# Mutations at the interface of a nanobody and a DUF3240 protein

A loop proline, the first of a consecutive pair, marked the site addressed on the DUF3240 domain-containing protein from a Spirochaetaceae bacterium. All structures and binding effects described here were predicted by computation, not measured in a laboratory.

Target sequence: MDVTRTEIIANRALEEDIIERLREHGVPPLYTKVPAVHGAGSSGERHGDHVWPEENVLFLFYTDGAVARTIVDVVRSIKRQYPDTGVKLYQYQVDAIVL

Starting nanobody: QVQLQESGGGLVQAGGSLRLSCAASGQTDNTAFMGWFRQAPGKEREFVALISLDSGSTYYADSVQGRFTISRDNAETTVYLQMNSLKPEDTAVYYCAAYRLYPLPAYVLQQYWGQGTQVTVSS

Predicted starting complex, target first:
């Protein structure tokens, strides 16, 4: 079975917009969410001697290619609407191992 | 593999109603969602409605909210789309979709399509 893993790393402020936009395009609400992912992204802030880490959300999807393409299209639409948004998308082909 | 068969399409006058059916057969275990998309001539396929076969939760496109109702038959893995107050802009080929989920550490979602049924709404 061809399985695509799609990762969306987004500024936490966009979490609800991503969920709503995926729903509006008929993507079932089946994903793993990691609600507090920290890192120094391109939109990170500095305060004095420190780099202020962004608070991001990570969405993980495991789907066939068709659903994966829909997710990409939705995220591209969000990025076009909000071009300064901290949103990254990565995709991998993976093997699903039956245990 | 899941096979989807739509039925119930046809010609109807504006303001009328139709009820579409979609029966799933084959490997229907772990089918988590079923729903409907449509494609009008010269347009991209667009989402219409989705139902969770587990919880019964329903989701609709804004363009059909309040006019269309998706429902399920628990016994036969069949979903229905009741379309009321039909408009000429609802004219399209309606496709059934199903989504199977495998119970792995992160569930794998696979999408399947039917062959489509034509709905034509005359003014």
């Amino acid at each position: 079975m061809d399985v695509t893993r799609t990762e969306i790393i987004a500024n936490r402020a966009l979490e609800e917009d991503i969920i709503e936009r995926l729903r509006e395009h008929g993507v079932p609400p089946l994903y793993t969410k990691v609600p507090a992912v920290h890192g120094a992204g391109s939109s990170g802030e500095r305060h004095g001697d420190h780099v202020w880490p962004e608070e991001n959300v990570l969405f993980l999807f495991y789907t066939d290619g068709a659903v994966a393409r829909t997710i990409v299209d939705v995220v591209r639409s969000i990025k076009r609407q909000y071009p300064d948004t901290g949103v990254k998308l990565y995709q991998y082909q993976v093997d699903a191992i039956v245990l | 593999q899941v096979q989807l068969q739509e039925s119930g399409g046809g010609l109807v006058q504006a303001g009328g109603s139709l009820r579409l059916s979609c029966a799933a057969s084959g490997q229907t275990d772990n089918t988590a969602f079923m729903g409907w998309f449509r494609q009008a001539p010269g347009k991209e396929r667009e989402f219409v409605a989705l139902i969770s076969l587990d919880s019964g939760s329903t989701y609709y496109a804004d363009s059909v909210q309040g006019r269309f109702t998706i429902s399920r038959d628990n016994a036969e893995t069949t979903v229905y789309l009741q379309m009321n107050s039909l408009k000429p802009e609802d004219t399209a080929v309606y496709y059934c979709a199903a989504y199977r989920l495998y119970p792995l550490p992160a569930y794998v979602l696979q999408q399947y399509w039917g062959q489509g049924t034509q709905v034509t709404v005359s003014s």

Numbering is sequential along each chain, not by an antibody scheme. At the start, that proline, target P28, lay against binder F33, L50, Y99 and L109, while CDR3 also ran alongside target Y62 to D64. Each step mutated the working design, meaning the best sequence so far.

## 1. L104V and L109S

Together, L104V and L109S made the nanobody less likely to bind, by the model. In CDR3, L104 had touched target A96, while L109 had rested on P28, L30 and T63 and formed backbone hydrogen bonds with Y62 and D64. The mutant could not be placed reliably, so lost hydrophobic packing was only a plausible cause. The starting sequence was retained.

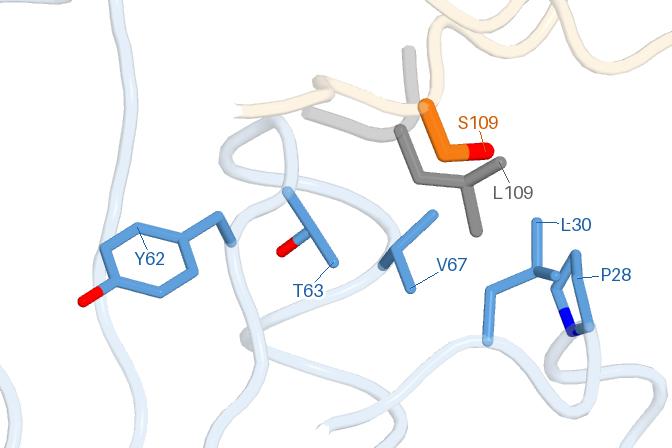
L109S near target P28, L30 and T63, with the old side chain gray, the new one orange and target residues blue. Throughout, dashed lines are the polar contacts of just the one model drawn; a bond that most other predictions lack is treated as absent in the text.

## 2. Q111R

Q111R left the predicted likelihood of binding about the same. This CDR3 residue kept its backbone hydrogen bond to target D64 and its contact with V67, and the longer arginine also reached A66. Binder Y99 and L104 lost target V67 and A96, respectively, perhaps offsetting that gain. The mutation was not adopted.

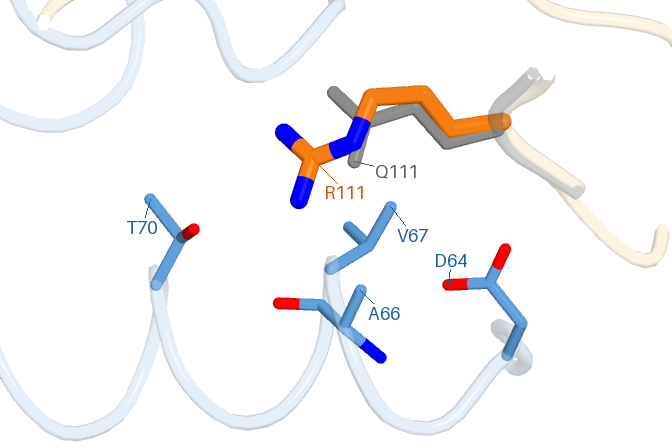
Q111R beside target D64, A66, V67 and T70.

## 3. L101F, L104I and A106V

The model rated the combination of L101F, L104I and A106V less likely to bind. The original CDR3 residues had met target L30, A96 and Y62, respectively. All three replacements were hydrophobic but altered bulk or branching, and without a dependable pose no particular misfit could be identified. The working design stood.

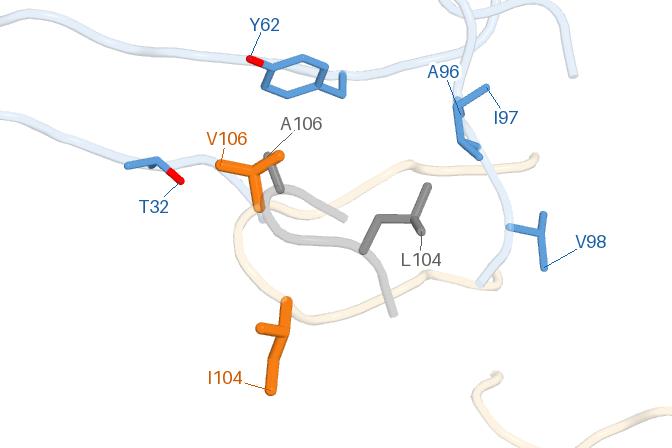
A106V and L104I near target Y62, A96, I97 and V98.

## 4. A32V, Y102D and Q111R

With A32V, Y102D and Q111R, binding became more likely in the model. Position 32 in CDR1 still only grazed target L30, and D102 in CDR3 gave up the tyrosine's contact with M1. R111 kept D64 and V67 and added hydrogen bonds to T70 and the A66 backbone, although some packing disappeared elsewhere. The new bonds may have helped, but Q111R alone had been neutral, suggesting that its companions mattered. All three were carried forward.

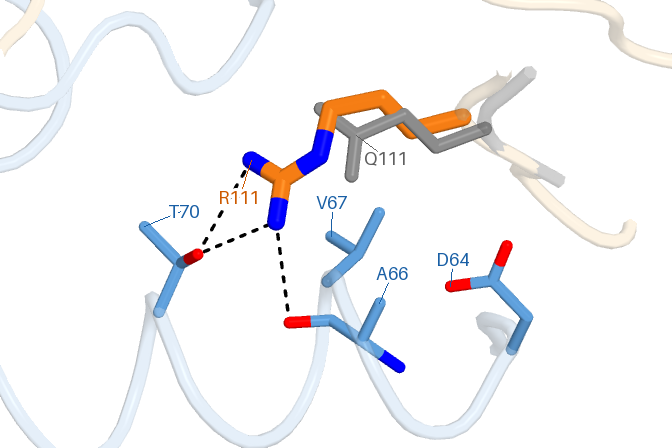
Q111R with target D64, A66, V67 and T70.

## 5. F33M, Y99M and R111M

Introducing F33M, Y99M and R111M made predicted binding far less likely. F33 in CDR1 had covered target P28 to L30, and Y99 in CDR3 had touched P28 and hydrogen-bonded to the G26 backbone. Methionine offers neither their rings nor the hydrogen-bond donors of R111, a possible explanation that the uncertain pose could not confirm. The set was discarded.

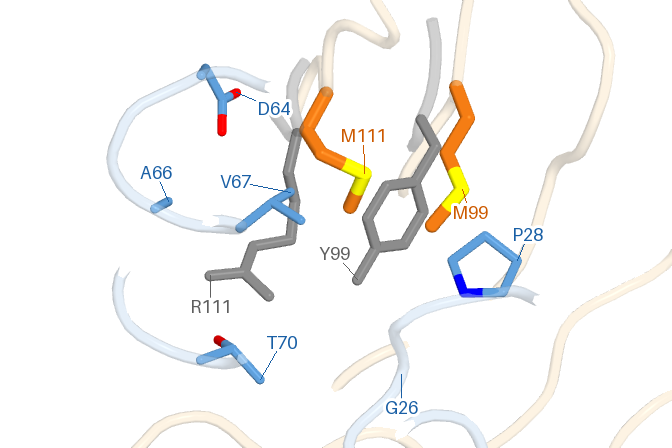
R111M and Y99M near target G26, P28, D64 and T70.

## 6. F33W

F33W alone yielded a design more likely to bind, by the model. The tryptophan stayed on target P28 and P29 but left L30. Binder F37 gained target G26 and binder Y59 gained P29, while L109 lost P28. Aromatic faces pack well against proline rings, so the broader indole probably suited this loop. W33 entered the working design.

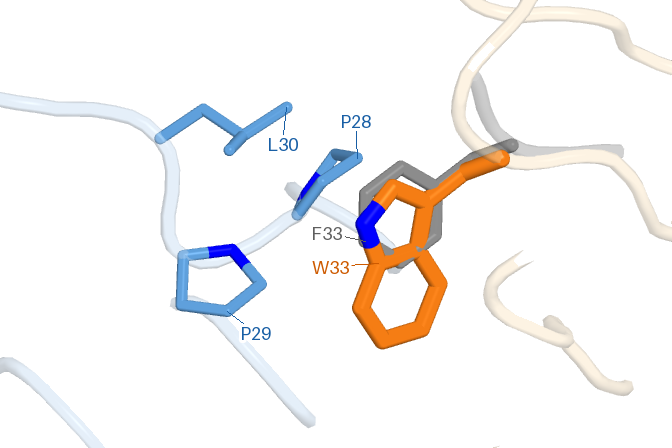
F33W against target P28, P29 and L30.

## 7. Y99G, Y107Q and R111I

Binding was computed to be less likely after Y99G, Y107Q and R111I, all in CDR3. Glycine lost the tyrosine's hold on target G26 and P28, and Q107 remained marginal. I111 touched G26 and V67 but made none of the arginine's hydrogen bonds. The nanobody shifted, plausibly because these polar anchors had positioned it. None was kept.

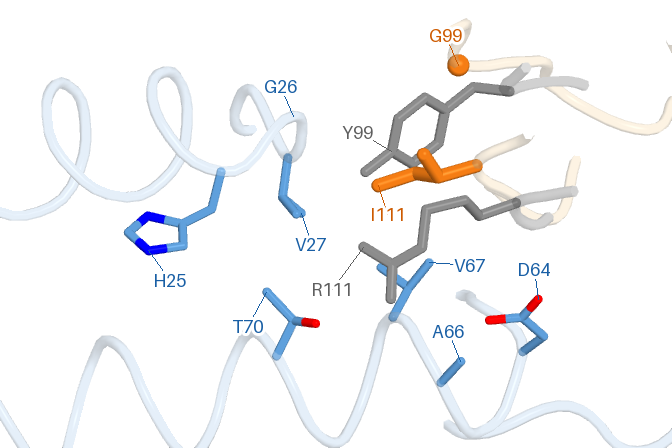
R111I and Y99G near target G26, D64, V67 and T70.

## 8. P105F and L109I

Pairing P105F with L109I left the design far less likely to bind, according to the model. In CDR3, F105 retained target A96, I97 and V98 and added M1, while I109 kept the leucine's partners. Neighboring binder V108 and Q110 lost target T63 and D64, respectively. These modest changes did not explain so large a decline. The pair was rejected.

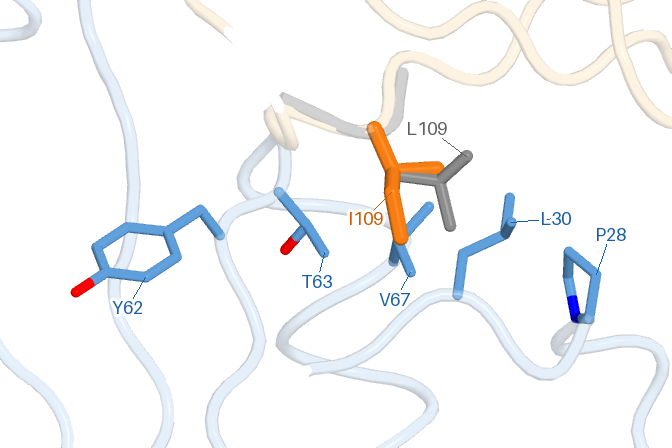
L109I among target P28, L30, Y62 and T63.

## 9. L101H

L101H lowered the modelled likelihood of binding. The CDR3 leucine had no persistent contact in the working design, whereas histidine settled on target L30, and binder L109 exchanged L30 for P28. A more polar ring may have been a poorer partner for L30 than L109 had been. Leucine was retained.

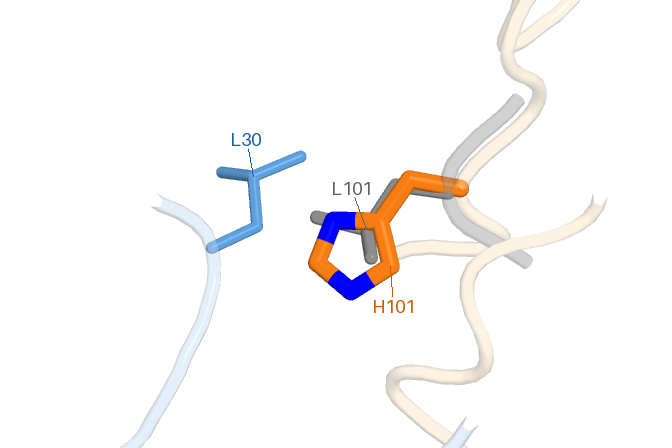
L101H beside target L30.

## 10. W33F and S55G

A variant bearing W33F and S55G was less likely to bind, by the model. F33 regained target L30, binder L109 moved from L30 to P28, and binder Y59 lost P29. Position 55 in CDR2 made no lasting contact in either form. The result mirrored step 6, though glycine's flexibility could also have contributed. Both mutations were dropped.

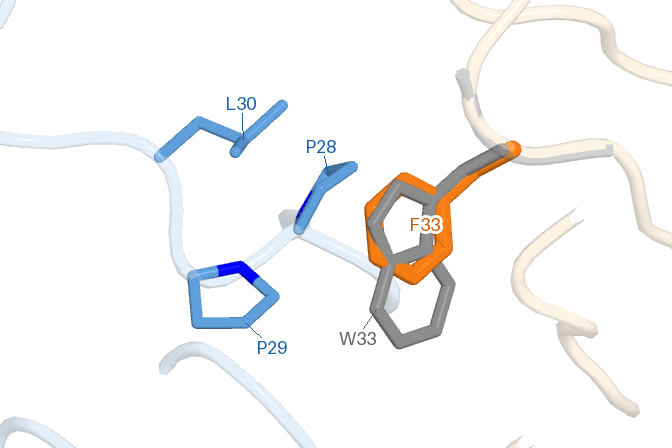
W33F against target P28, P29 and L30.

## 11. V108I, L109Q and R111P

After V108I, L109Q and R111P, the model found binding far less likely. I108 touched target Y62 instead of M1, V3 and T63. Q109 hydrogen-bonded to the P28 and L30 backbone but lost its pairing with D64, which P111 merely brushed, and the pose moved. Proline lacks a backbone NH and may have disrupted this stretch, although its effect was not isolated. The working design was unchanged.

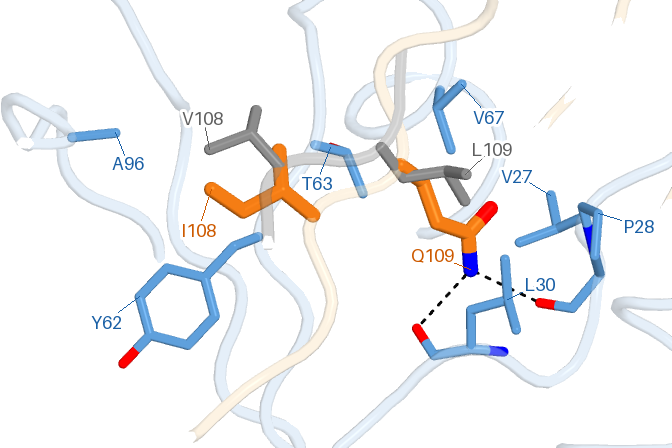
L109Q and V108I near target P28, L30, Y62 and T63.

## 12. Y107H and R111T

Y107H with R111T produced a large fall in the predicted likelihood of binding. Position 107 still only skimmed target Y62. T111 kept the backbone bond to D64 and added another hydrogen bond there, but lost A66, V67 and T70, presumably being too short to reach that helix. Packing also thinned elsewhere, and neither mutation was kept.

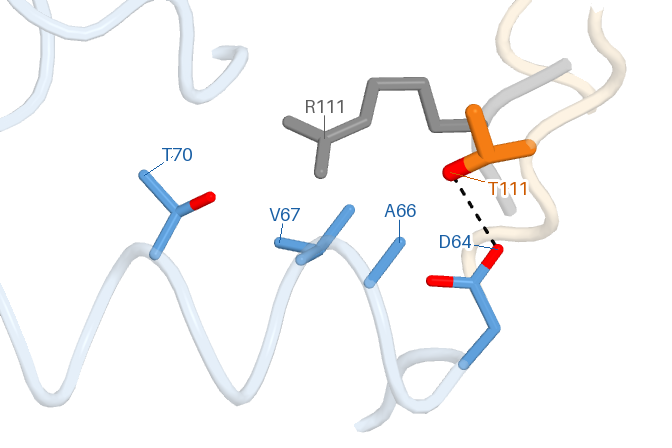
R111T beside target D64, A66, V67 and T70.

## 13. V32N and L109Y

By the model, V32N and L109Y made the nanobody far less likely to bind. N32 lost a faint contact with target L30. Y109 preserved the backbone pairing and L30 but lost T63, while binder P105 and V108 left target V98 and M1, respectively. Tyrosine may have been too bulky here. The pair was set aside.

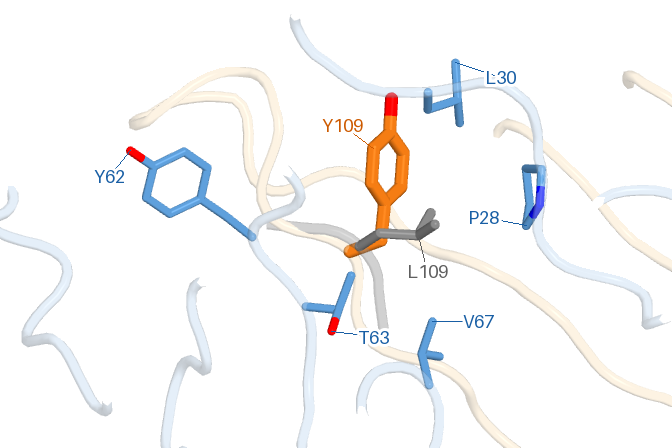
L109Y among target P28, L30, Y62 and T63.

## 14. Y59F, Y107R and L109N

Combining Y59F, Y107R and L109N rendered binding far less likely in the model. Y59 in CDR2 had lain against target R23 and P29, Y107 had been peripheral, and L109 had covered L30 and T63. A small polar asparagine might replace that leucine poorly, but no trustworthy pose was available to check. The working design remained.

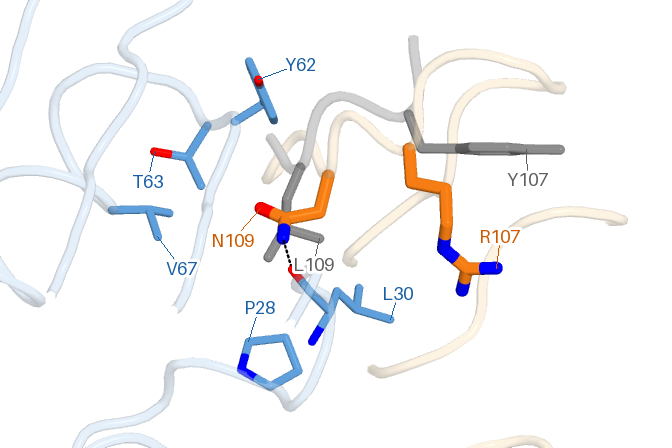
L109N and Y107R near target L30, Y62 and T63.

## 15. L104K and P105F

L104K and P105F together made the design more likely to bind, by the model. L104 had no stable contact by then, and lysine only grazed target V98. F105 left A96 to V98 for M1, while binder A106 took up A96. Lysine may have suited an exposed position while the phenyl ring found a hydrophobic partner. Both were carried forward, and the contrast with step 8 suggested that P105F was not inherently harmful.

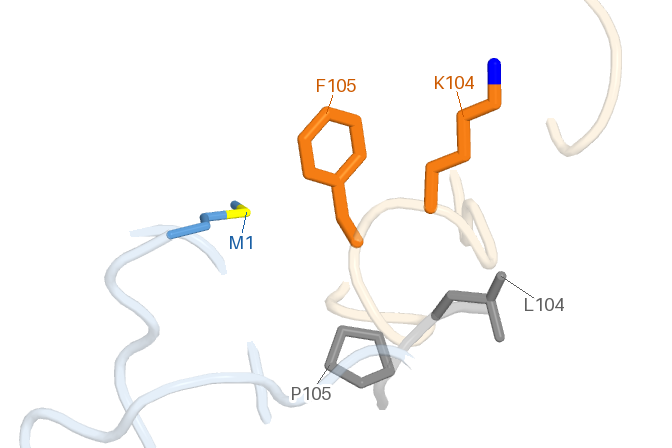
P105F and L104K near target M1, with the old binder superimposed on the new pose.

## 16. V108H

The single mutation V108H made predicted binding far less likely. Valine had fitted against target M1, V3 and T63, whereas histidine touched V3 and Y62. Nearby, binder A106, L109 and Q110 lost target A96, L30 and M1, respectively. The larger, more polar ring probably unsettled this part of CDR3. Valine was retained.

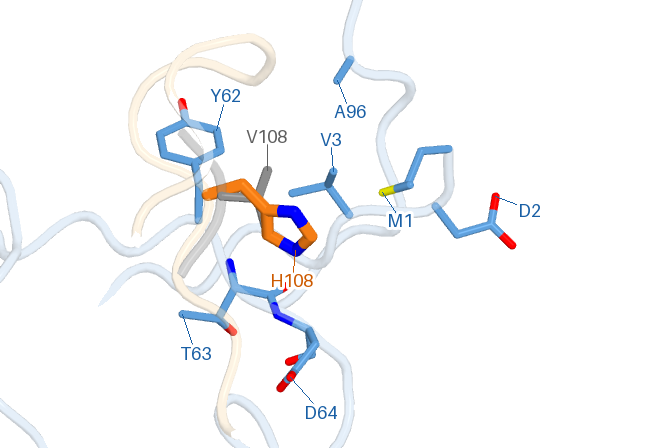
V108H among target M1, V3, Y62 and T63.

## The resulting design and the target's preferences

The best design carried A32V, F33W, Y102D, L104K, P105F and Q111R. By the model, it was far more likely to bind than the start, and its interface was confidently predicted.

Final nanobody: QVQLQESGGGLVQAGGSLRLSCAASGQTDNTVWMGWFRQAPGKEREFVALISLDSGSTYYADSVQGRFTISRDNAETTVYLQMNSLKPEDTAVYYCAAYRLDPKFAYVLQRYWGQGTQVTVSS

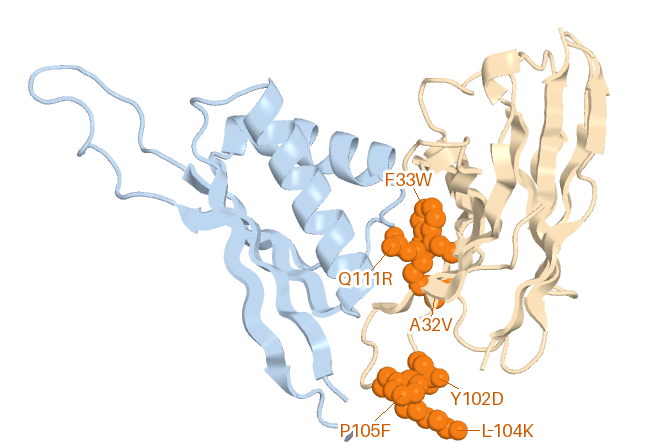
The whole complex, with the target pale blue, the binder pale orange and side chains that differ from the start as orange spheres.

The predictions favored aromatic cover for the target's G26 to P29 loop: tryptophan over phenylalanine at binder position 33, with Y99 hydrogen-bonding to the loop's backbone and F37, F47, L50 and Y59 packing around it.

Along target Y62 to D64, they favored a compact valine at binder 108 and a backbone-paired leucine at 109, followed by a long hydrogen-bond donor, arginine, at 111 to reach target T70. Charged residues were accommodated at peripheral binder positions 102 and 104, and phenylalanine at 105 was favored alongside K104.

The predictions argued against histidine at binder 101 or 108. Every variant replacing Y99, L109 or R111 also fared worse, even with the conservative L109I, although those mutations always came with others and their individual costs remained uncertain.